The target was an HTH domain-containing protein from a Sulfolobales archaeon, with the sequence: MELAPRLQETLRIVKSSGEISVTDLALQLRVSEKTARSYVKDLARLGYVEEVGDNRVRFKEPGGTETIDGLRKFVELHEAELRFLKTEVERLREEVSKLKRFAALGK

The starting design was a 73-residue minibinder: HLTKKQILYIKLSRSYRKTDKNIDKADFYLNRANRLLKAGAPIAEIQRARNKFLFYFKKAKFYFRVSQRLFAQ

Co-folded model of the target and the binder:
Amino acid sequence: MELAPRLQETLRIVKSSGEISVTDLALQLRVSEKTARSYVKDLARLGYVEEVGDNRVRFKEPGGTETIDGLRKFVELHEAELRFLKTEVERLREEVSKLKRFAALGK
Amino acid sequence: HLTKKQILYIKLSRSYRKTDKNIDKADFYLNRANRLLKAGAPIAEIQRARNKFLFYFKKAKFYFRVSQRLFAQ
């Protein structure tokens, strides 16, 4: 199952932070705390994050696990990350093409 | 004699090719890990594909960042 875009964004923020409060997560996502908490609960149900302590969430490392379930989650996470990288590379390819045209035309 | 812009373009093209090459390899091994998972292959075989993916994914990100820095100059 592929994660919805808002859940993918939420997971990226939690992963980069390691552990973050729902308050800070909501601020970064530009949503209410209620909405951010809903995203956290969805990700926790799917096994991507852990709810810890008072209103905090921690990234749950899926890679390097000794279980099939952990490897499945690893693949799903990195499919999203690889697609994002490919998109960024295509954007750069377009910019490089513009630079090549300017170099060919001279100034 | 090459201009400053021509030299930058050559360096950018080389770094960009390395980015593409490593993305292709990362994609191959991620797809391999996924196929092995779906086939019920031994966990060690899936882990080896994952490790190869990580190696090439890390290199792809490294060369992409180099490409971005060169372009920003």

The site ran along a target helix from Ile68 to Ala103 and included the preceding loop, Thr65 to Glu66 and Thr67. Its nonpolar stripe, including Leu71, Phe74, Val75, Leu82, Leu85, Val89, Leu92 and Val96, was bordered by charged residues. Both binder helices lay along this stripe. All structures were modelled, and the effect of each change was judged from the predicted interface, not measured. Each variant was built on and compared with the best design so far, termed the baseline.

With K5E + F71L, predicted binding was stronger. Binder Leu71 kept the phenylalanine's contacts with target Leu92 and Glu95, while Glu5 grazed target Leu99 and Ala103, where lysine had had no steady partner. Binder Leu8 and Tyr9 gained contact with target Leu99, and binder Tyr16 with target Val96, perhaps outweighing the lost salt bridge from binder Asp20 to target Arg93. Both replacements entered the baseline.

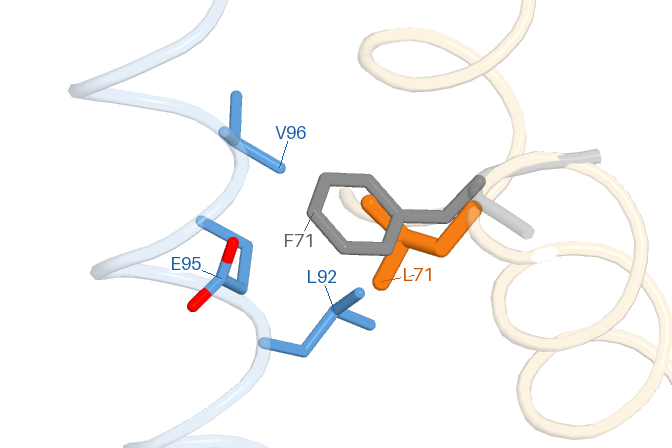
F71L is shown with the old side chain in gray, the new in orange, and target Leu92, Glu95 and Val96 in blue. The close-ups each come from a single predicted structure, whose polar contacts are dashed; some don't hold up in repeat predictions, and the text doesn't count them.

The variant D27K + R50F underperformed in silico and was not kept. Binder Phe50 reached target Val75 and His78 but could not make the arginine's hydrogen bond to target Thr65. Charge reversal at binder position 27 removed the salt bridge to target Lys86. The added packing apparently did not repay these polar losses.

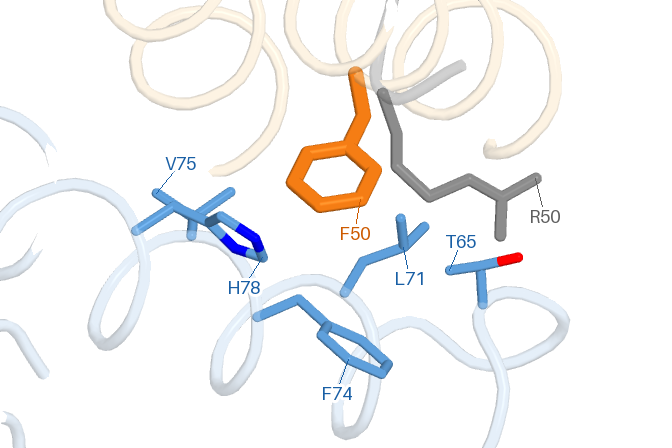
R50F is shown with target Thr65, Leu71, Phe74, Val75 and His78.

F64L + L71I left predicted affinity about the same, and the baseline stood. Binder Phe64 had lain against target Leu85, Glu88, Val89 and Leu92, whereas leucine met only Glu88. Binder Ile71 kept its predecessor's partners. The ring's broad coverage therefore seemed dispensable here.

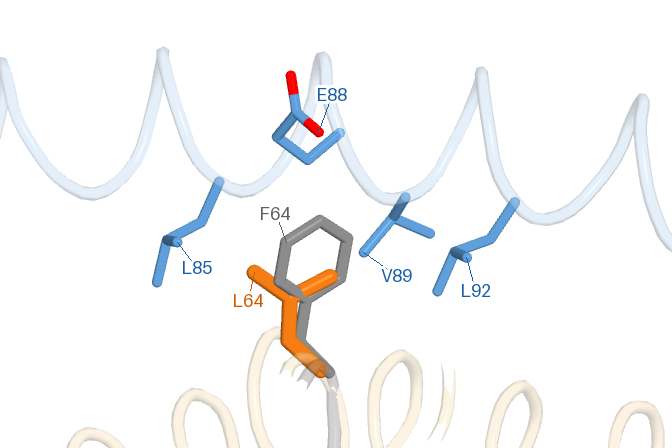
F64L is shown with target Leu85, Glu88, Val89 and Leu92.

L12Q + L30Y was computed to be highly unfavorable and was discarded. Binder Leu12 had covered target Val96, and binder Leu30 had rested among target Val75, His78 and Glu79. The variant could not be placed reliably, so no new contacts could show whether added polarity, added bulk or both were responsible.

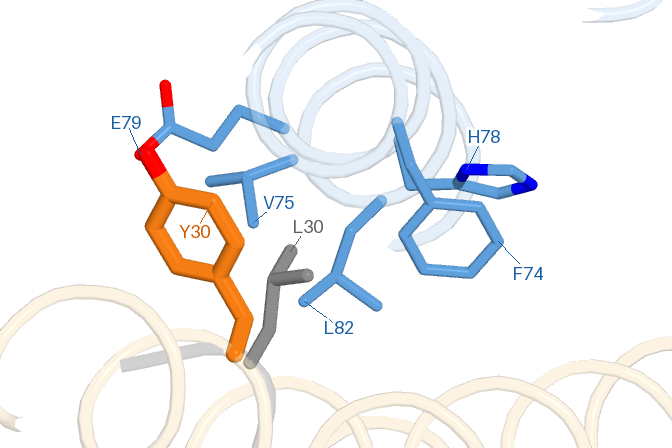
L30Y is laid onto the earlier design's pose, beside target Phe74, Val75, His78, Glu79 and Leu82.

Predicted affinity decreased sharply with Y9E + L71Y, which was dropped. Binder Tyr9 had spanned target Val96, Leu99 and Lys100, but glutamate retained only Lys100, and binder Gln6, Leu8 and Ser67 also lost contacts. Binder Tyr71 kept the leucine's partners. A charged side chain at position 9 may have been a poor cover for this largely nonpolar patch.

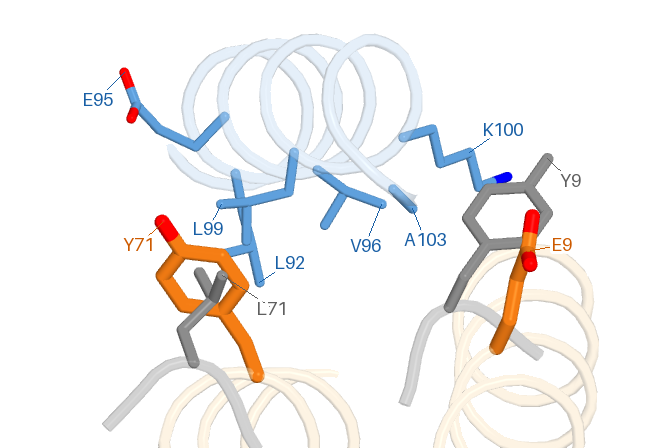
L71Y and Y9E are shown with target Leu92, Glu95, Val96, Leu99, Lys100 and Ala103.

L12M + R50K scored far below the baseline and was rejected. Although both replacements were conservative, the binder adopted a different pose. Its residue 12 left target Val96 and only brushed Ala103, while its residue 50 exchanged target Thr65, Leu71 and Phe74 for a salt bridge with Glu81. The shift could not be assigned to either replacement alone.

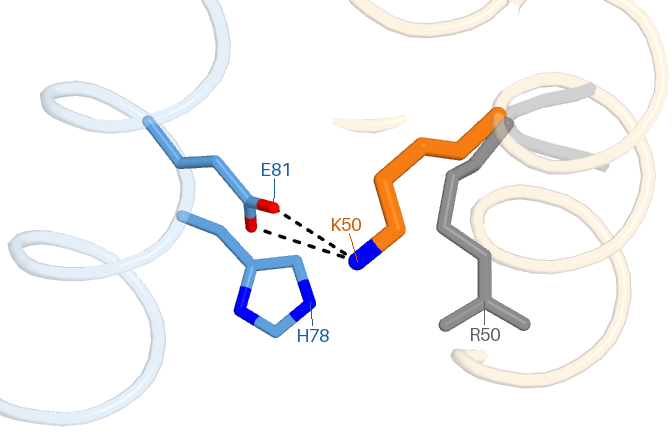
R50K is shown near target His78 and Glu81, with the old binder laid onto the new pose.

E5K + N34S made little computed difference and was not adopted. The restored binder Lys5 lay against target Leu99, which glutamate had only grazed, and the shorter Ser34 loosened the contact with target Val75. This suggested that the earlier gain had not required glutamate at position 5, although opposing effects could have cancelled.

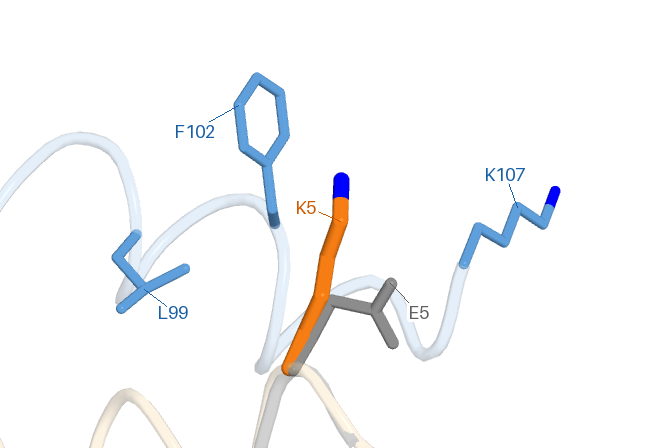
E5K is shown near target Leu99, Phe102 and Lys107, with the old binder laid onto the new pose.

For L30D + F53R, predicted binding was much weaker, and the baseline was retained. Binder Asp30 put a negative charge beside target Glu79, where leucine had supplied nonpolar packing. Binder Arg53 gave up target Phe74 but formed hydrogen bonds to His78 and a salt bridge to Glu81. Repulsion and lost packing plausibly outweighed these new bonds.

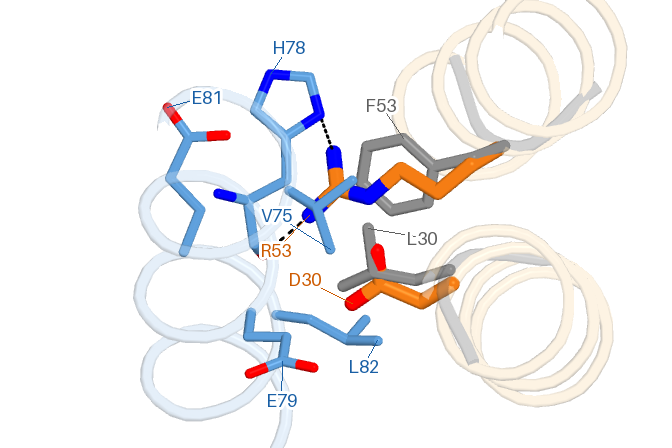
L30D and F53R are shown near target Val75, His78, Glu79, Glu81 and Leu82, with the old binder laid onto the new pose.

A33V + L37F was computed to be unfavorable and was set aside. Binder Val33 met target Val75 more fully than alanine had, and binder Phe37 kept the leucine's contacts with target Ile68, Leu71, Arg72 and Val75. Binder Asn34 moved from target Val75 to a hydrogen bond with Glu79. Crowding was possible, but the contacts gave no clear explanation.

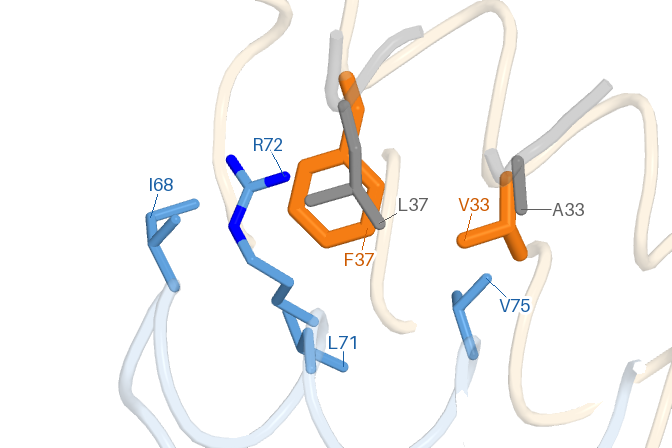
L37F and A33V are shown with target Ile68, Leu71, Arg72 and Val75.

L30A + N34A underperformed greatly in silico and was not carried forward. Both alanines scarcely reached target Val75, against which the longer side chains had rested. Farther away, binder Leu37 lost target Ile68, and binder Gln47 and Arg50 lost their hydrogen bonds to target Thr65. Removing volume here seemed to loosen the neighboring interface as well.

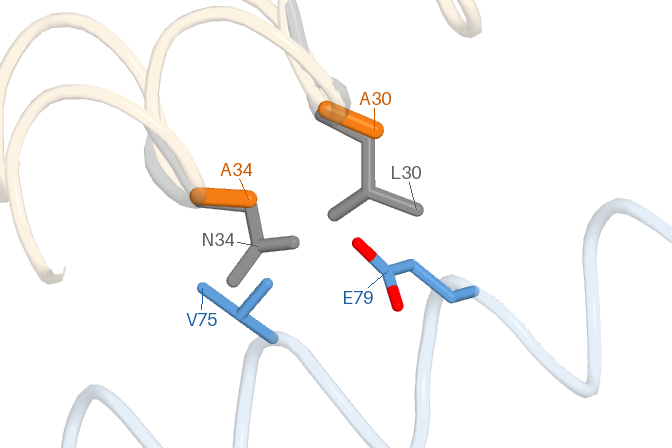
L30A and N34A are shown near target Val75 and Glu79, with the old binder laid onto the new pose.

With I23G + I43Q, predicted affinity decreased steeply, and neither replacement was kept. Binder Ile23 had contacted target Leu85, Lys86 and Val89, whereas glycine offered almost no surface and tends to destabilize helices. Binder Gln43 gained hydrogen bonds to the target loop's backbone but lost the isoleucine's contact with target Ile68. Either loss of packing could have contributed.

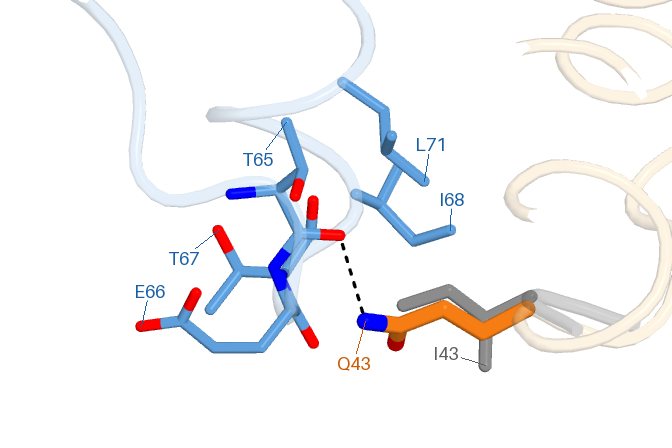
I43Q is shown with target Thr65, Glu66, Thr67, Ile68 and Leu71.

F53I + F64H scored about level with the baseline, which remained in place. Binder Ile53 still met target Phe74 and His78, suggesting that an aromatic ring was not essential there. Binder His64 preserved the phenylalanine's contacts and added a hydrogen bond to target Glu88, while packing elsewhere showed both gains and losses.

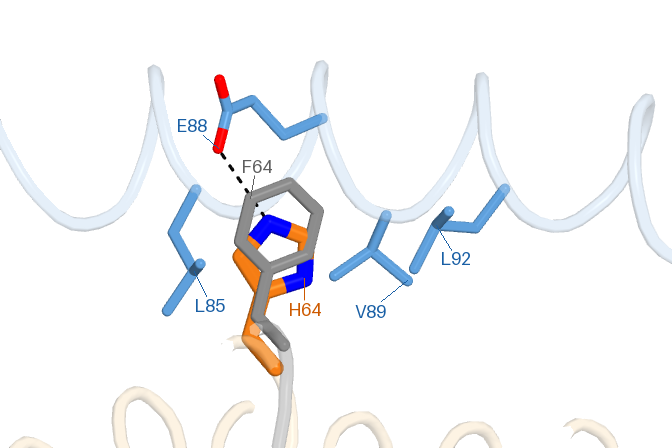
F64H is shown with target Leu85, Glu88, Val89 and Leu92.

Predicted binding was weaker for Y9W + L12E, so it was discarded. Despite its size, binder Trp9 lost target Val96 and Leu99, keeping only Lys100, and binder Glu12 hardly reached the target Val96 that leucine had covered. Binder Asp20 regained its salt bridge with target Arg93, apparently without making up for the lost packing.

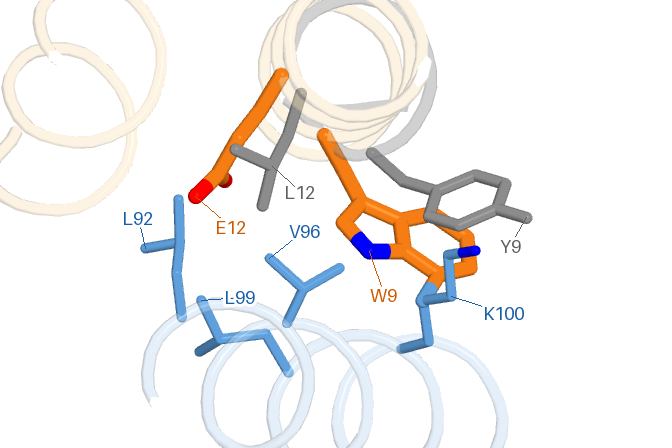
Y9W and L12E are shown near target Leu92, Val96, Leu99 and Lys100, with the old binder laid onto the new pose.

R50L + A60S was computed to be roughly neutral and was not adopted. Binder Leu50 lacked the arginine's hydrogen bond to target Thr65 but lay against Phe74 and Val75. Binder residue 60 only skimmed target Leu85, before and after. The loop hydrogen bond thus appeared replaceable, making its loss alone an unlikely explanation for D27K + R50F.

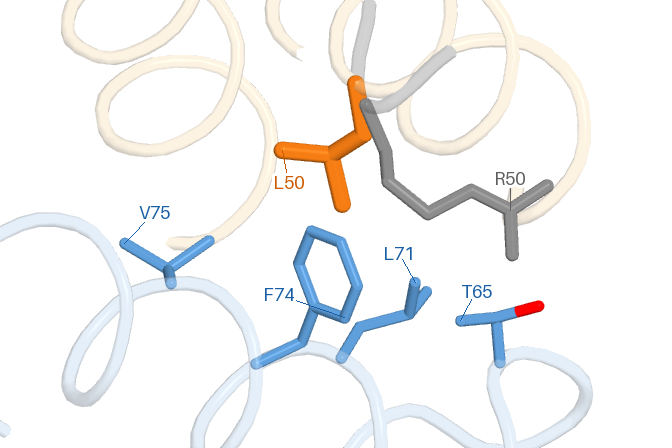
R50L is shown with target Thr65, Leu71, Phe74 and Val75.

Q47K + F64H performed much like the baseline in silico and did not displace it. Binder residue 47 traded a hydrogen bond to the backbone of target Thr65 for a salt bridge with Glu66. Binder His64 kept target Leu85 and Glu88 but lost Val89 and Leu92. The target loop seemed to accept alternative polar partners.

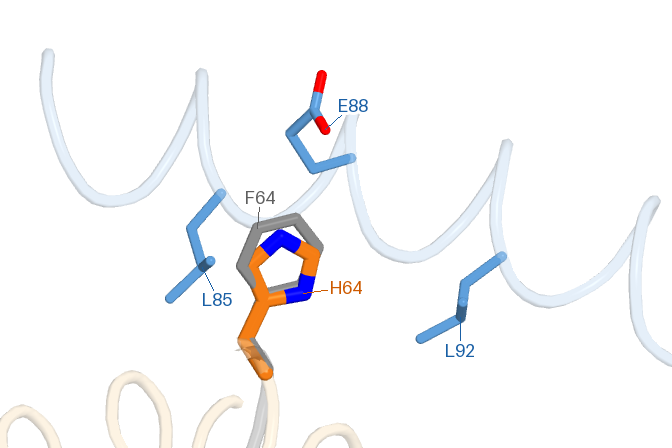
F64H is shown near target Leu85, Glu88 and Leu92, with the old binder laid onto the new pose.

The variant Y9V + F53V scored below the baseline and was dropped. Binder Val53 retained target Phe74 and His78, but binder Val9 no longer reached target Val96. As in the other variants lacking Tyr9, binder Gln6 and Leu8 lost target Ala103 and Leu99, respectively, suggesting that the tyrosine helped seat this end of the helix.

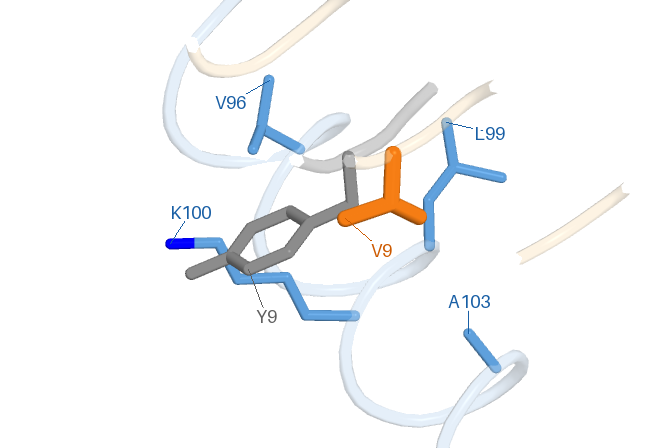
Y9V is shown with target Val96, Leu99, Lys100 and Ala103.

I23L + S67K gave much weaker predicted binding and was rejected. Both positions kept their partners: target Leu85, Lys86 and Val89 for binder residue 23, and target Leu92 for binder residue 67. However, binder Leu71 lost target Leu92 and Glu95, and binder Tyr16 lost target Val96. The cost may therefore have arisen indirectly.

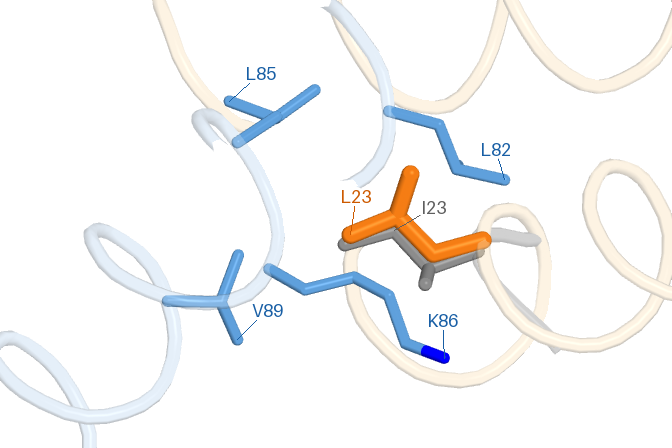
I23L is shown with target Leu82, Leu85, Lys86 and Val89.

With E5A + I23K, predicted affinity increased, and both replacements joined the baseline. Binder Ala5 settled against target Phe102 and Ala103, where glutamate had made only glancing contact with Leu99 and Ala103. Binder Lys23 kept the isoleucine's partners, presumably through its aliphatic stem. Binder Leu30 also gained target Leu82, while binder Phe64 lost target Val89. A small nonpolar residue plausibly suited the end of the target helix, but neither replacement was tested alone.

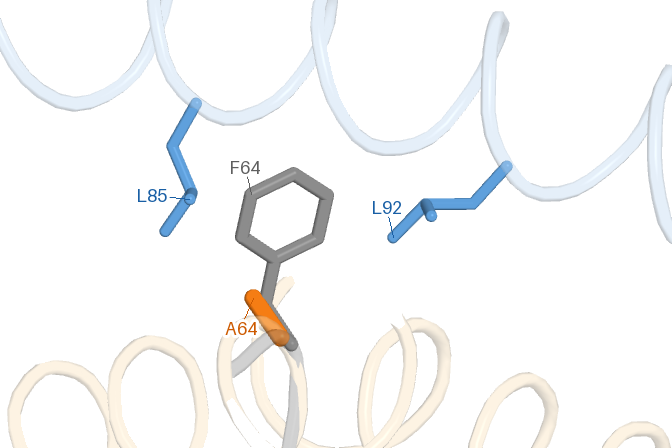
F64A is shown near target Leu85 and Leu92, with the old binder laid onto the new pose.

That replacement of Phe64 belonged to L12R + F64A, tried immediately before E5A + I23K, which underperformed the baseline of the time in silico and was not kept. Binder Arg12 contacted target Leu99 instead of Val96, and binder Ala64 only grazed target Leu85 and Leu92. Binder Tyr16 also lost target Val96, so reduced nonpolar coverage by both helices was a plausible cause.

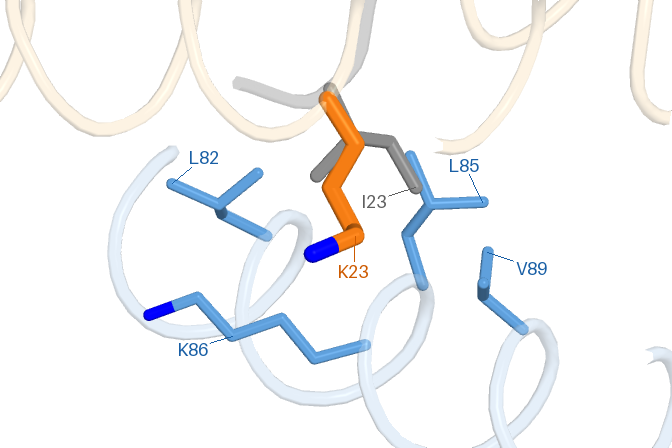
I23K is shown with target Leu82, Leu85, Lys86 and Val89.

The best design overall carried K5A + I23K + F71L relative to the start, which it far outperformed in silico, and its interface was predicted with confidence: HLTKAQILYIKLSRSYRKTDKNKDKADFYLNRANRLLKAGAPIAEIQRARNKFLFYFKKAKFYFRVSQRLLAQ

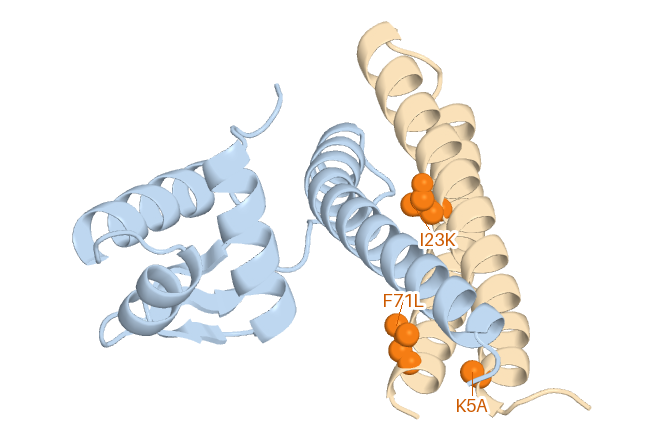
The final complex is shown with the target in pale blue, the binder in pale orange, and side chains that differ from the start as orange spheres.

The predictions favored continuous coverage of the target's nonpolar stripe, although paired replacements left each positional preference an inference. The best supported binder residues were Tyr9 and Leu12 over target Val96 and Leu99, and Leu30 among target Val75, His78, Glu79 and Leu82. Every variant altering one of them was computed to be unfavorable. The favored design also had a small residue at position 5 facing target Phe102 and Ala103, a lysine at 23 reaching target Leu85 and Val89, and an acid at 27 opposite target Lys86. Binder Tyr16, Leu37, Ile43 and Phe57 extended the packing along the site.

Binder positions 47, 50, 53 and 64 appeared more permissive, accepting lysine, leucine, isoleucine, and histidine or leucine, respectively. The predictions disfavored variants with acids at binder positions 9, 12 or 30, with little or no side chain at 23, 30 or 64, or with added bulk at 33 and 37 together. Above all, they favored preserving close nonpolar packing at the central positions over exchanging it for new hydrogen bonds or salt bridges.